User: The target is a bacterial DUF1902 domain-containing protein, and the binder is a nanobody, numbered sequentially along its chain.

Target: MAYTVQATWDEEAKVWVAESEDVPGLATEAESPEALLNKLRVLVPELLELNGCLPSNEKSVEVVIRYQREERATVPLAA

Starting nanobody: QVQLVESGGGLVQPGGSLRLSCAASGFNFSKSDMTWVRQAPGKGPEWIANITAGTIKYRDDSTKGRFTISRDNAKNTLYLQMTSLKPEDTALYYCTAIVDLDGLGEDLRKYRGPGTQVTVSS

Predicted structure:
């Protein structure tokens, strides 16, 4: 079973903000995808346990992280 | 060594208010994700609110309407201000922290305190 985490770039704070409907209570942030994954390795098992959702016959779970970043730019036109 | 110690619990009447404190030491407090969790008798634990360096999240809108999580980085203290307390808020309240032991993000550990009892009763 895969647990999806949505990571949205916060331009003001310069971090990826993570939340998930599959992992109730997940709220964290990290400066990079690598740092975020490291946090999720700790947080996901904890929250699954806290919500009584920890799979009893599994030695691991799959986490899918989907990153979303919207950038807006003004592009000058040639004269 | 990492230490988390909660205080501020007690007996309060319905509609009352309490401010819980979580005193922290032994780690970089301002950069740690911290959470308030409660556990009522005979029930599983329930996360209440989470605070990071830049983000606050509450379990639901009802919690957000009555509880406020905050932190004071100068005092290394996490707070939970609770208002309009109800008997169903009766629980052991404890804080948790995600601590970066090596400063590189590679050795992250979870710690929790012993908790402070909140009892809401007439």
């Amino acid at each position: 079973m895969a647990y999806t985490v949505q990571a949205t770039w916060d331009e003001e704070a310069k971090v990826w903000v993570a939340e998930s409907e599959d992992v109730p209570g997940l709220a964290t942030e990290a400066e990079s995808p690598e740092a975020l994954l490291n946090k999720l390795r700790v947080l996901v098992p904890e929250l699954l346990e806290l919500n009584g959702c920890l799979p009893s016959n599994e030695k691991s779970v799959e986490v899918v992280i989907r990153y979303q970043r919207e950038e807006r730019a003004t592009v000058p036109l040639a004269a | 060594q990492v230490q988390l110690v909660e205080s501020g619990g007690g007996l309060v009447q319905p509609g009352g208010s309490l401010r819980l404190s979580c005193a922290a030491s032994g780690f970089n407090f301002s950069k740690s994700d911290m959470t308030w969790v409660r556990q009522a008798p005979g029930k599983g634990p329930e996360w209440i609110a989470n605070i990071t360096a830049g983000t606050i999240k509450y379990r639901d809108d009802s919690t957000k309407g009555r509880f406020t999580i905050s932190r004071d980085n100068a005092k290394n203290t996490l707070y939970l201000q609770m208002t309009s307390l109800k008997p169903e808020d009766t629980a052991l309240y404890y804080c948790t922290a995600i601590v970066d032991l090596d400063g590189l993000g590679e050795d992250l550990r979870k710690y929790r305190g012993p908790g402070t009892q909140v009892t809401v009763s007439s």

None of these binders has been made or assayed, so all structures and effects on binding are predictions.

What happens on changing the binder's Ile98 to Leu?

Reply: This replacement is predicted to strengthen binding. Ile98, in CDR3, rests against the target's helical Leu43, while leucine also reaches Lys39 and Val42. Branching farther from the backbone probably lets it cover more nonpolar surface. This variant becomes the parent sequence.

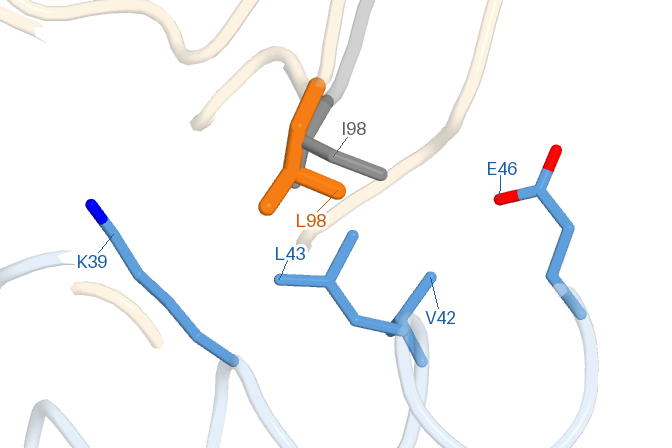
Ile98 to Leu, with the old side chain gray, the new one orange, and target Lys39, Val42, Leu43 and Glu46 blue. Dashes in these pictures mark polar contacts in a single prediction; the text follows the consensus of the predictions, so the two can differ.

User: What about Glu106 to Thr, also in CDR3?

Reply: Predicted binding is about the same. Either side chain only grazes the target's Asn38, so there seems little to gain or lose. The parent sequence keeps Glu106.

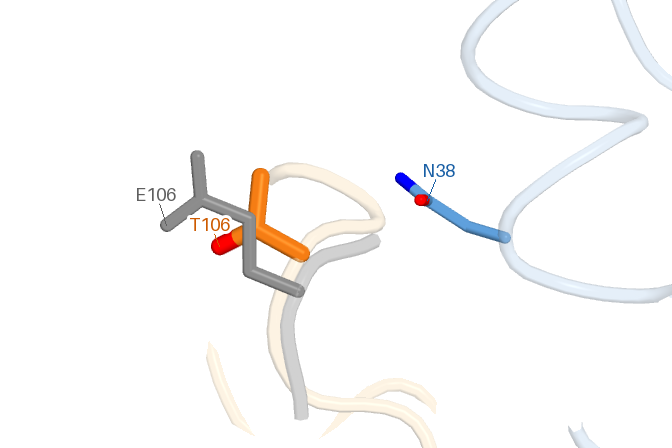
Glu106 to Thr beside target Asn38.

User: And Leu98 to Asp?

Reply: The variant is predicted to bind far worse. It has no reliable pose, so its contacts are unknown. Leucine lies against the target's Lys39, Val42 and Leu43, and burying a short, charged side chain there would plausibly be costly.

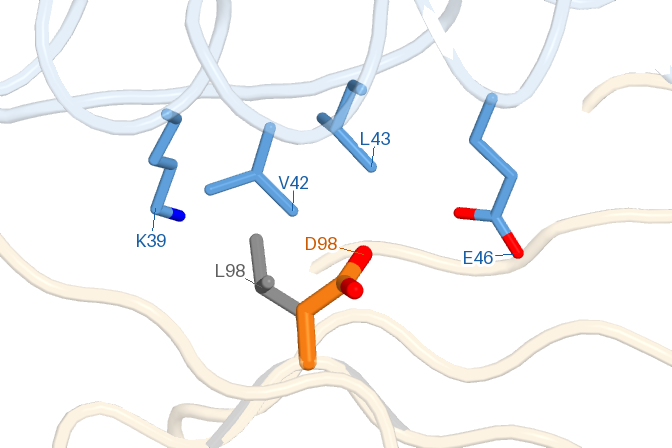
Leu98 to Asp, laid onto the parent's pose, with target Lys39, Val42, Leu43 and Glu46.

User: How does Leu98 to Phe fare?

Reply: It is predicted to weaken binding, again without a dependable pose. Phenylalanine is hydrophobic, but its rigid ring may not fit where leucine meets the target helix. Leu98 stays.

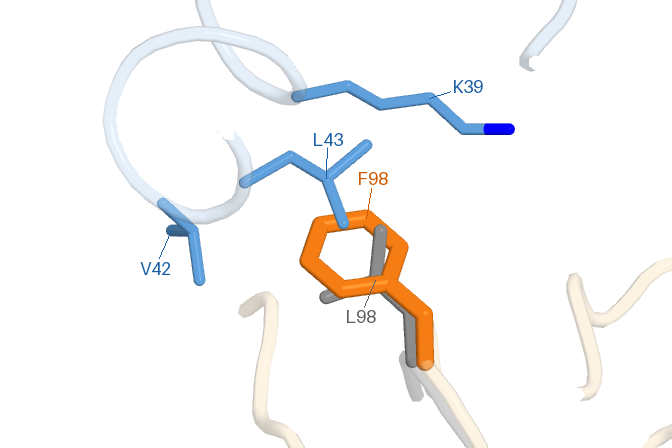
Leu98 to Phe near target Lys39, Val42 and Leu43.

User: In CDR1, what does Asp33 to Thr do?

Reply: This variant is predicted to bind worse. Asp33 touches and hydrogen-bonds to the target's Thr28 and forms a salt bridge with its Lys39. Neutral threonine cannot supply that charge pairing, a likely cause, though the variant's pose is too uncertain to confirm it. Asp33 is kept.

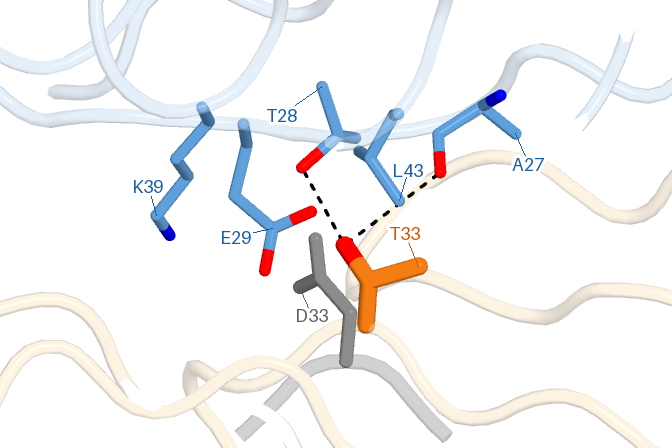
Asp33 to Thr with target Thr28, Glu29 and Lys39.

User: Suppose Lys31 to His, Ala53 to Arg and Lys57 to Arg come together?

Reply: Together they are predicted to weaken binding. His31 loses lysine's faint contact with the target's Glu31 and Lys39. In CDR2, Arg53 gains a salt bridge and a backbone hydrogen bond to target Glu29, while Arg57 still meets target Leu26 and Ala27 but leaves Gly25. The binder's Thr52 also loses its hydrogen bond to Glu29, and its Leu98 slips off target Lys39 and Val42. Those losses may outweigh the gains, but no single replacement can be blamed. None is kept.

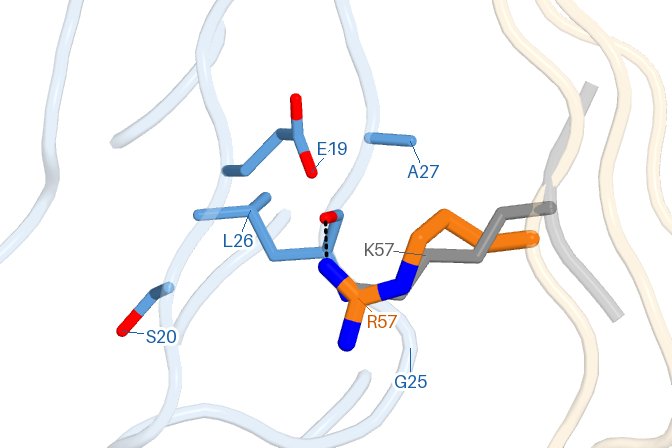
Lys57 to Arg with target Glu19, Gly25, Leu26 and Ala27.

User: What about Gly54 to Leu, in CDR2?

Reply: It is predicted to strengthen binding greatly. Glycine offers only a backbone hydrogen bond to the target's Glu29, whereas leucine packs against both Ala13 and Glu29. Nearby, the binder's Asn50 gains a hydrogen bond to the backbone of target Gly25, and its Lys57 loses one to Leu26. Covering surface that glycine leaves bare probably outweighs that loss, and the closer approach of binder Asp33 to the like-charged Glu29. This is the new parent sequence.

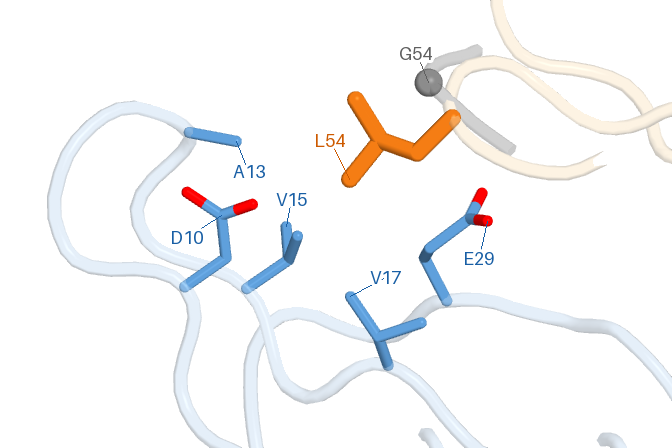
Gly54 to Leu among target Ala13, Val15, Val17 and Glu29.

User: And Leu54 to Tyr?

Reply: With tyrosine, the nanobody is predicted to bind far worse. The ring still meets the target's Ala13 and Glu29 and adds Val15, but binder Lys57 loses its salt bridge to target Glu19, and binder Thr52 comes off target Ala27. The extra bulk may displace the rest of the loop. Leu54 remains.

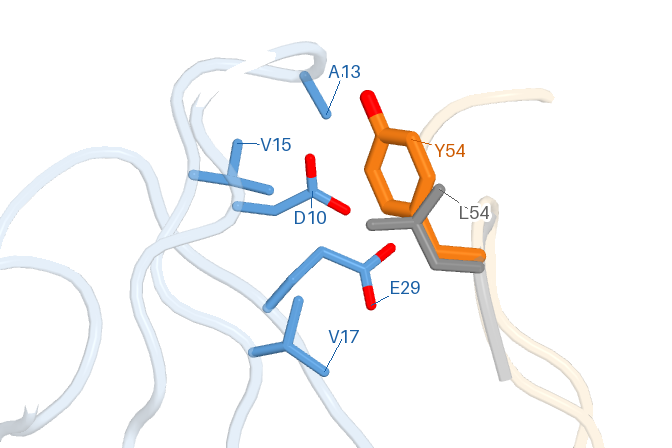
Leu54 to Tyr among target Ala13, Val15, Val17 and Glu29.

User: What does Leu108 to Phe do in CDR3?

Reply: It leaves predicted binding essentially unchanged. Both residues lie against the target's Asn38 and Lys39, suggesting that either hydrophobic shape serves. The parent sequence stays as it is.

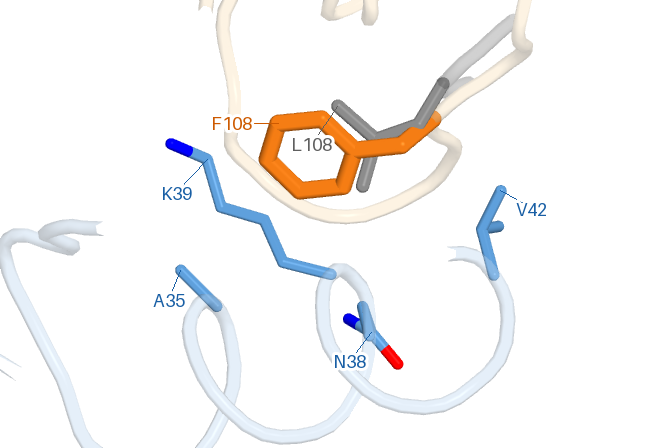
Leu108 to Phe beside target Ala35, Asn38, Lys39 and Val42.

User: How about combining Asn50 to Lys, Leu54 to Lys and Arg59 to Met?

Reply: That combination is predicted to weaken binding sharply, and the pose shifts. Lys50 bonds to the target backbone at Ala27 instead of Gly25. Lys54 forms a salt bridge with target Glu31, and Met59 gives up a glancing contact with target Leu50 and Asn51. The binder's framework Trp47 loses its hold on target Pro24 and Asn51, while its Glu106 nears the like-charged target Glu34. The new salt bridge apparently cannot offset this rearrangement, and the variant is set aside.

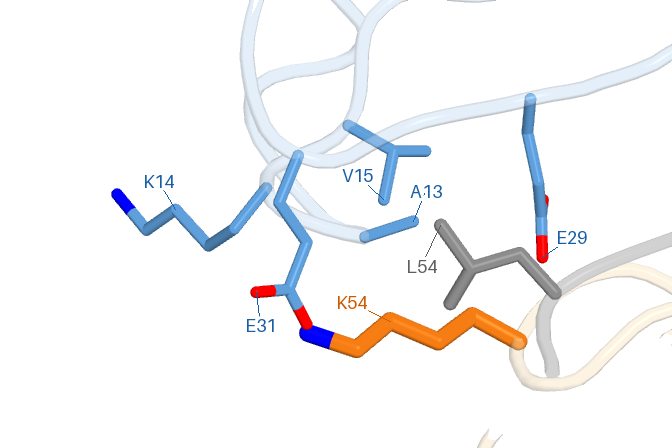
Leu54 to Lys, with the old binder laid onto the new pose, near target Ala13, Val15, Glu29 and Glu31.

User: And Lys31 to Gln?

Reply: No real change in binding is predicted. Lys31 only brushes the target's Lys39 and glutamine finds no lasting partner, as might be expected at the rim of an interface. Lys31 stays.

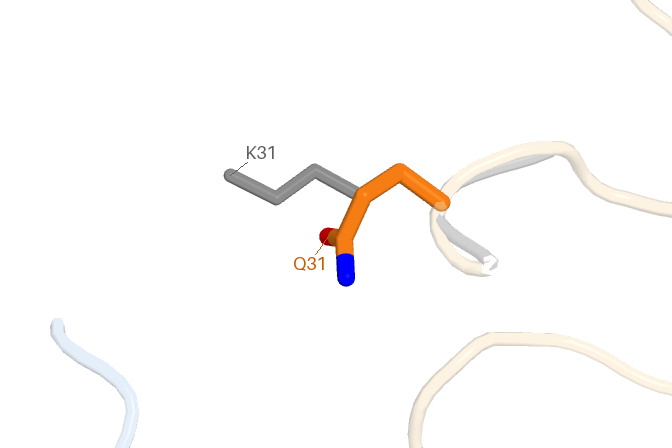
Lys31 to Gln, with no target residue near enough to draw.

User: What comes of Ala53 to Arg, Thr55 to Gln and Leu108 to Phe together?

Reply: This variant is predicted to bind better. Thr55 touches only the target's Ala27, but the longer glutamine also reaches Val17 and hydrogen-bonds to Glu29 and the backbones of Ala18 and Thr28. An amide both donates and accepts hydrogen bonds, which suits exposed strand backbone. Arg53 keeps alanine's backbone bond to target Glu29 and adds a bond to the backbone of Ala13. Phe108 sits on target Asn38 and Lys39, as leucine does. Since it makes little difference alone, the CDR2 pair is the likelier source of the gain. All three enter the parent sequence.

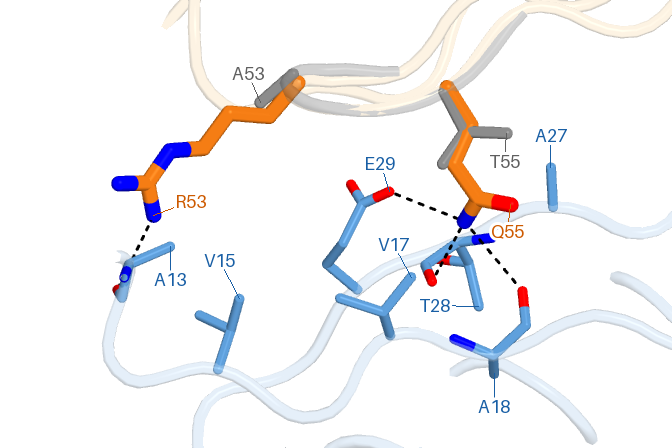
Thr55 to Gln and Ala53 to Arg with target Ala13, Val17, Ala18, Ala27, Thr28 and Glu29.

User: What about Asn50 to Asp, Leu54 to Val and Glu106 to Asn?

Reply: They are predicted to weaken binding greatly. Asp50 loses the hydrogen bond to target Gly25, Val54 meets target Val17 in place of Ala13, and Asn106 loses a backbone bond to target Asn38. The binder's Gln55 also drops its hydrogen bond to Glu29, and its Lys57 the salt bridge to Glu19. The damage may be cumulative, and the parent sequence is unchanged.

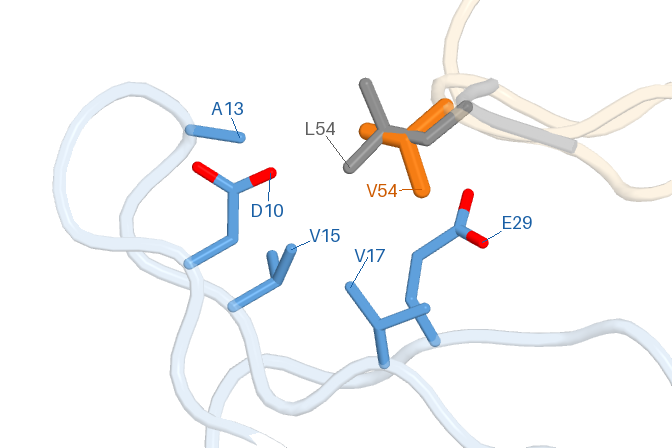
Leu54 to Val among target Ala13, Val15, Val17 and Glu29.

User: How does Gln55 to Leu compare?

Reply: The leucine variant is predicted to bind worse. It still packs against the target's Val17 and Ala27 and touches Thr28, but its side chain cannot make glutamine's hydrogen bonds to Ala18, Thr28 and Glu29. Packing alone seems insufficient here, so Gln55 is retained.

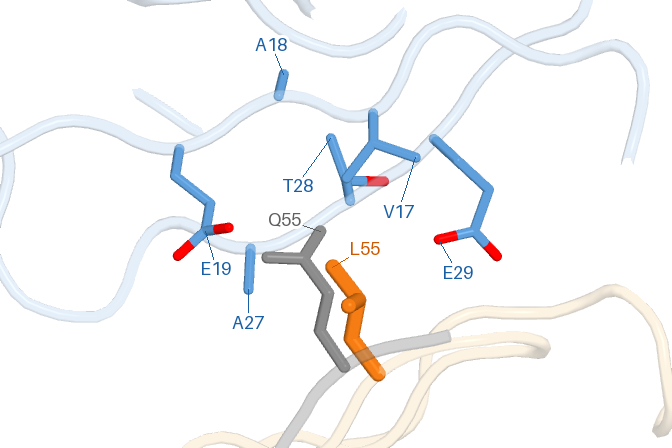
Gln55 to Leu with target Val17, Ala18, Ala27, Thr28 and Glu29.

User: And Asn50 to Asp by itself?

Reply: This is predicted to weaken binding. Asn50 hydrogen-bonds to the backbone of target Gly25, which aspartate merely skims. The two are nearly the same size, so the likely cause is exchanging a hydrogen-bond donor for a negative charge. Asn50 stays.

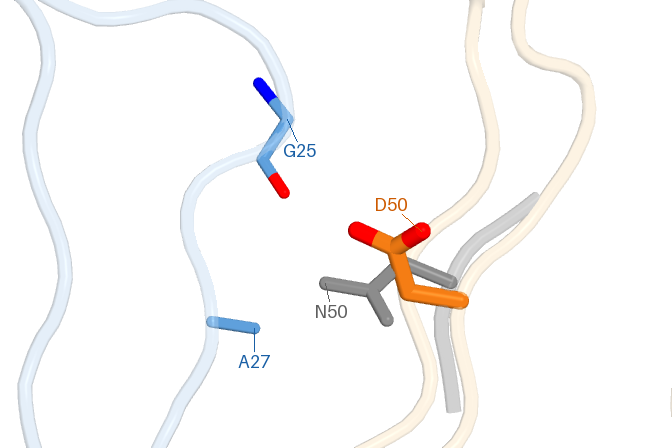
Asn50 to Asp beside target Gly25 and Ala27.

User: What about Asn50 to His?

Reply: With histidine, the nanobody is predicted to bind much worse. The ring bonds to the target backbone at Ala27 rather than Gly25. Despite some new contacts elsewhere, binder Trp47 loses its packing on target Gly25 and its hydrogen bond to Asn51. A larger residue may crowd this part of the interface, and it is not carried forward.

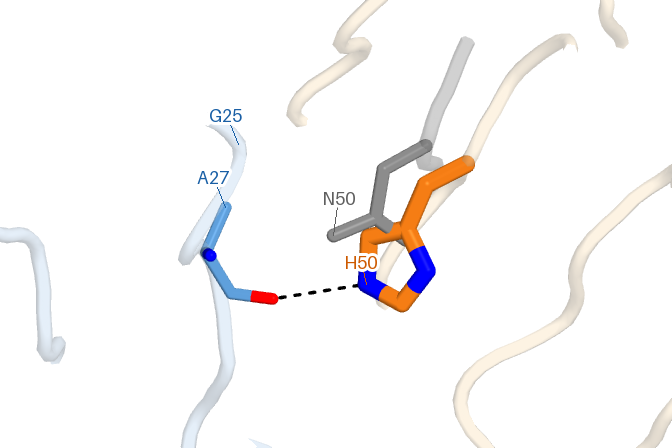
Asn50 to His beside target Gly25 and Ala27.

User: And Asn50 to Met, Arg53 to Lys and Gln55 to His in one variant?

Reply: The set is predicted to weaken binding severely. Met50 packs against the target's Gly25 and Leu47 without asparagine's hydrogen bond. Lys53 lacks the bond to target Ala13, and His55 keeps the one to Glu29 but loses those to Ala18 and Thr28. Binder Lys57 also loses its salt bridge. A poorer grip on the target backbone is a plausible explanation, though the individual effects cannot be separated. The parent sequence stands.

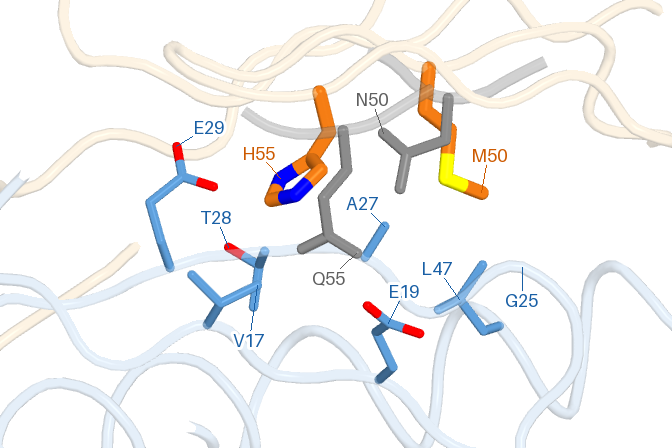
Gln55 to His and Asn50 to Met with target Val17, Gly25, Ala27, Glu29 and Leu47.

User: Which design comes out best overall?

Reply: It is the one carrying Ala53 to Arg, Gly54 to Leu, Thr55 to Gln, Ile98 to Leu and Leu108 to Phe. It is predicted to bind far better than the starting nanobody, with a confidently modelled interface.

Its sequence: QVQLVESGGGLVQPGGSLRLSCAASGFNFSKSDMTWVRQAPGKGPEWIANITRLQIKYRDDSTKGRFTISRDNAKNTLYLQMTSLKPEDTALYYCTALVDLDGLGEDFRKYRGPGTQVTVSS

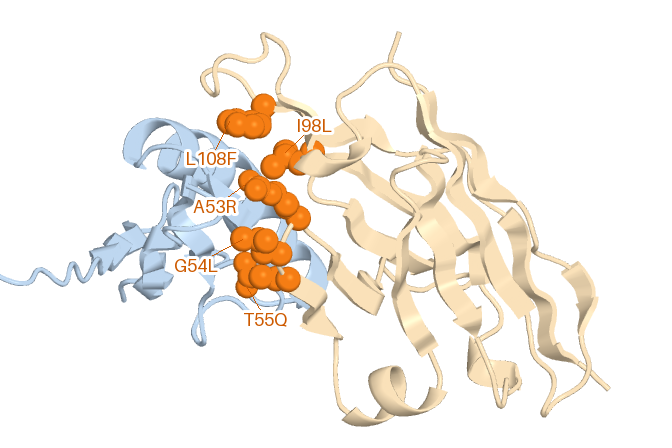
The whole final complex, with the target pale blue, the binder pale orange, and side chains that differ from the start as orange spheres.

User: What does this target want from a binder?

Reply: The predictions favor a CDR2 that combines hydrogen bonding with a well-sized hydrophobic residue. Asn50, Arg53 and Gln55 bond to the target's backbone, Thr52 and Gln55 engage its Glu29, and Leu54 covers its Ala13 and Glu29. In CDR3, they favor leucine at 98 against the target's Lys39, Val42 and Leu43, and accept leucine or phenylalanine at 108.

Around these, the binder's Asp33, Lys57 and Lys110 pair with the target's Lys39, Glu19 and Glu46, respectively, and its framework Pro45 and Trp47 rest on target Leu50. Binder positions 31 and 106 appear more tolerant.

The predictions argue against aspartate or phenylalanine at 98, glycine or a bulky ring at 54, and acidic or larger residues at 50. They also disfavor removing the charge at 33 or the hydrogen bonding at 55. A new contact is no sure gain, since several variants that add one disturb their neighbors and are predicted to bind worse.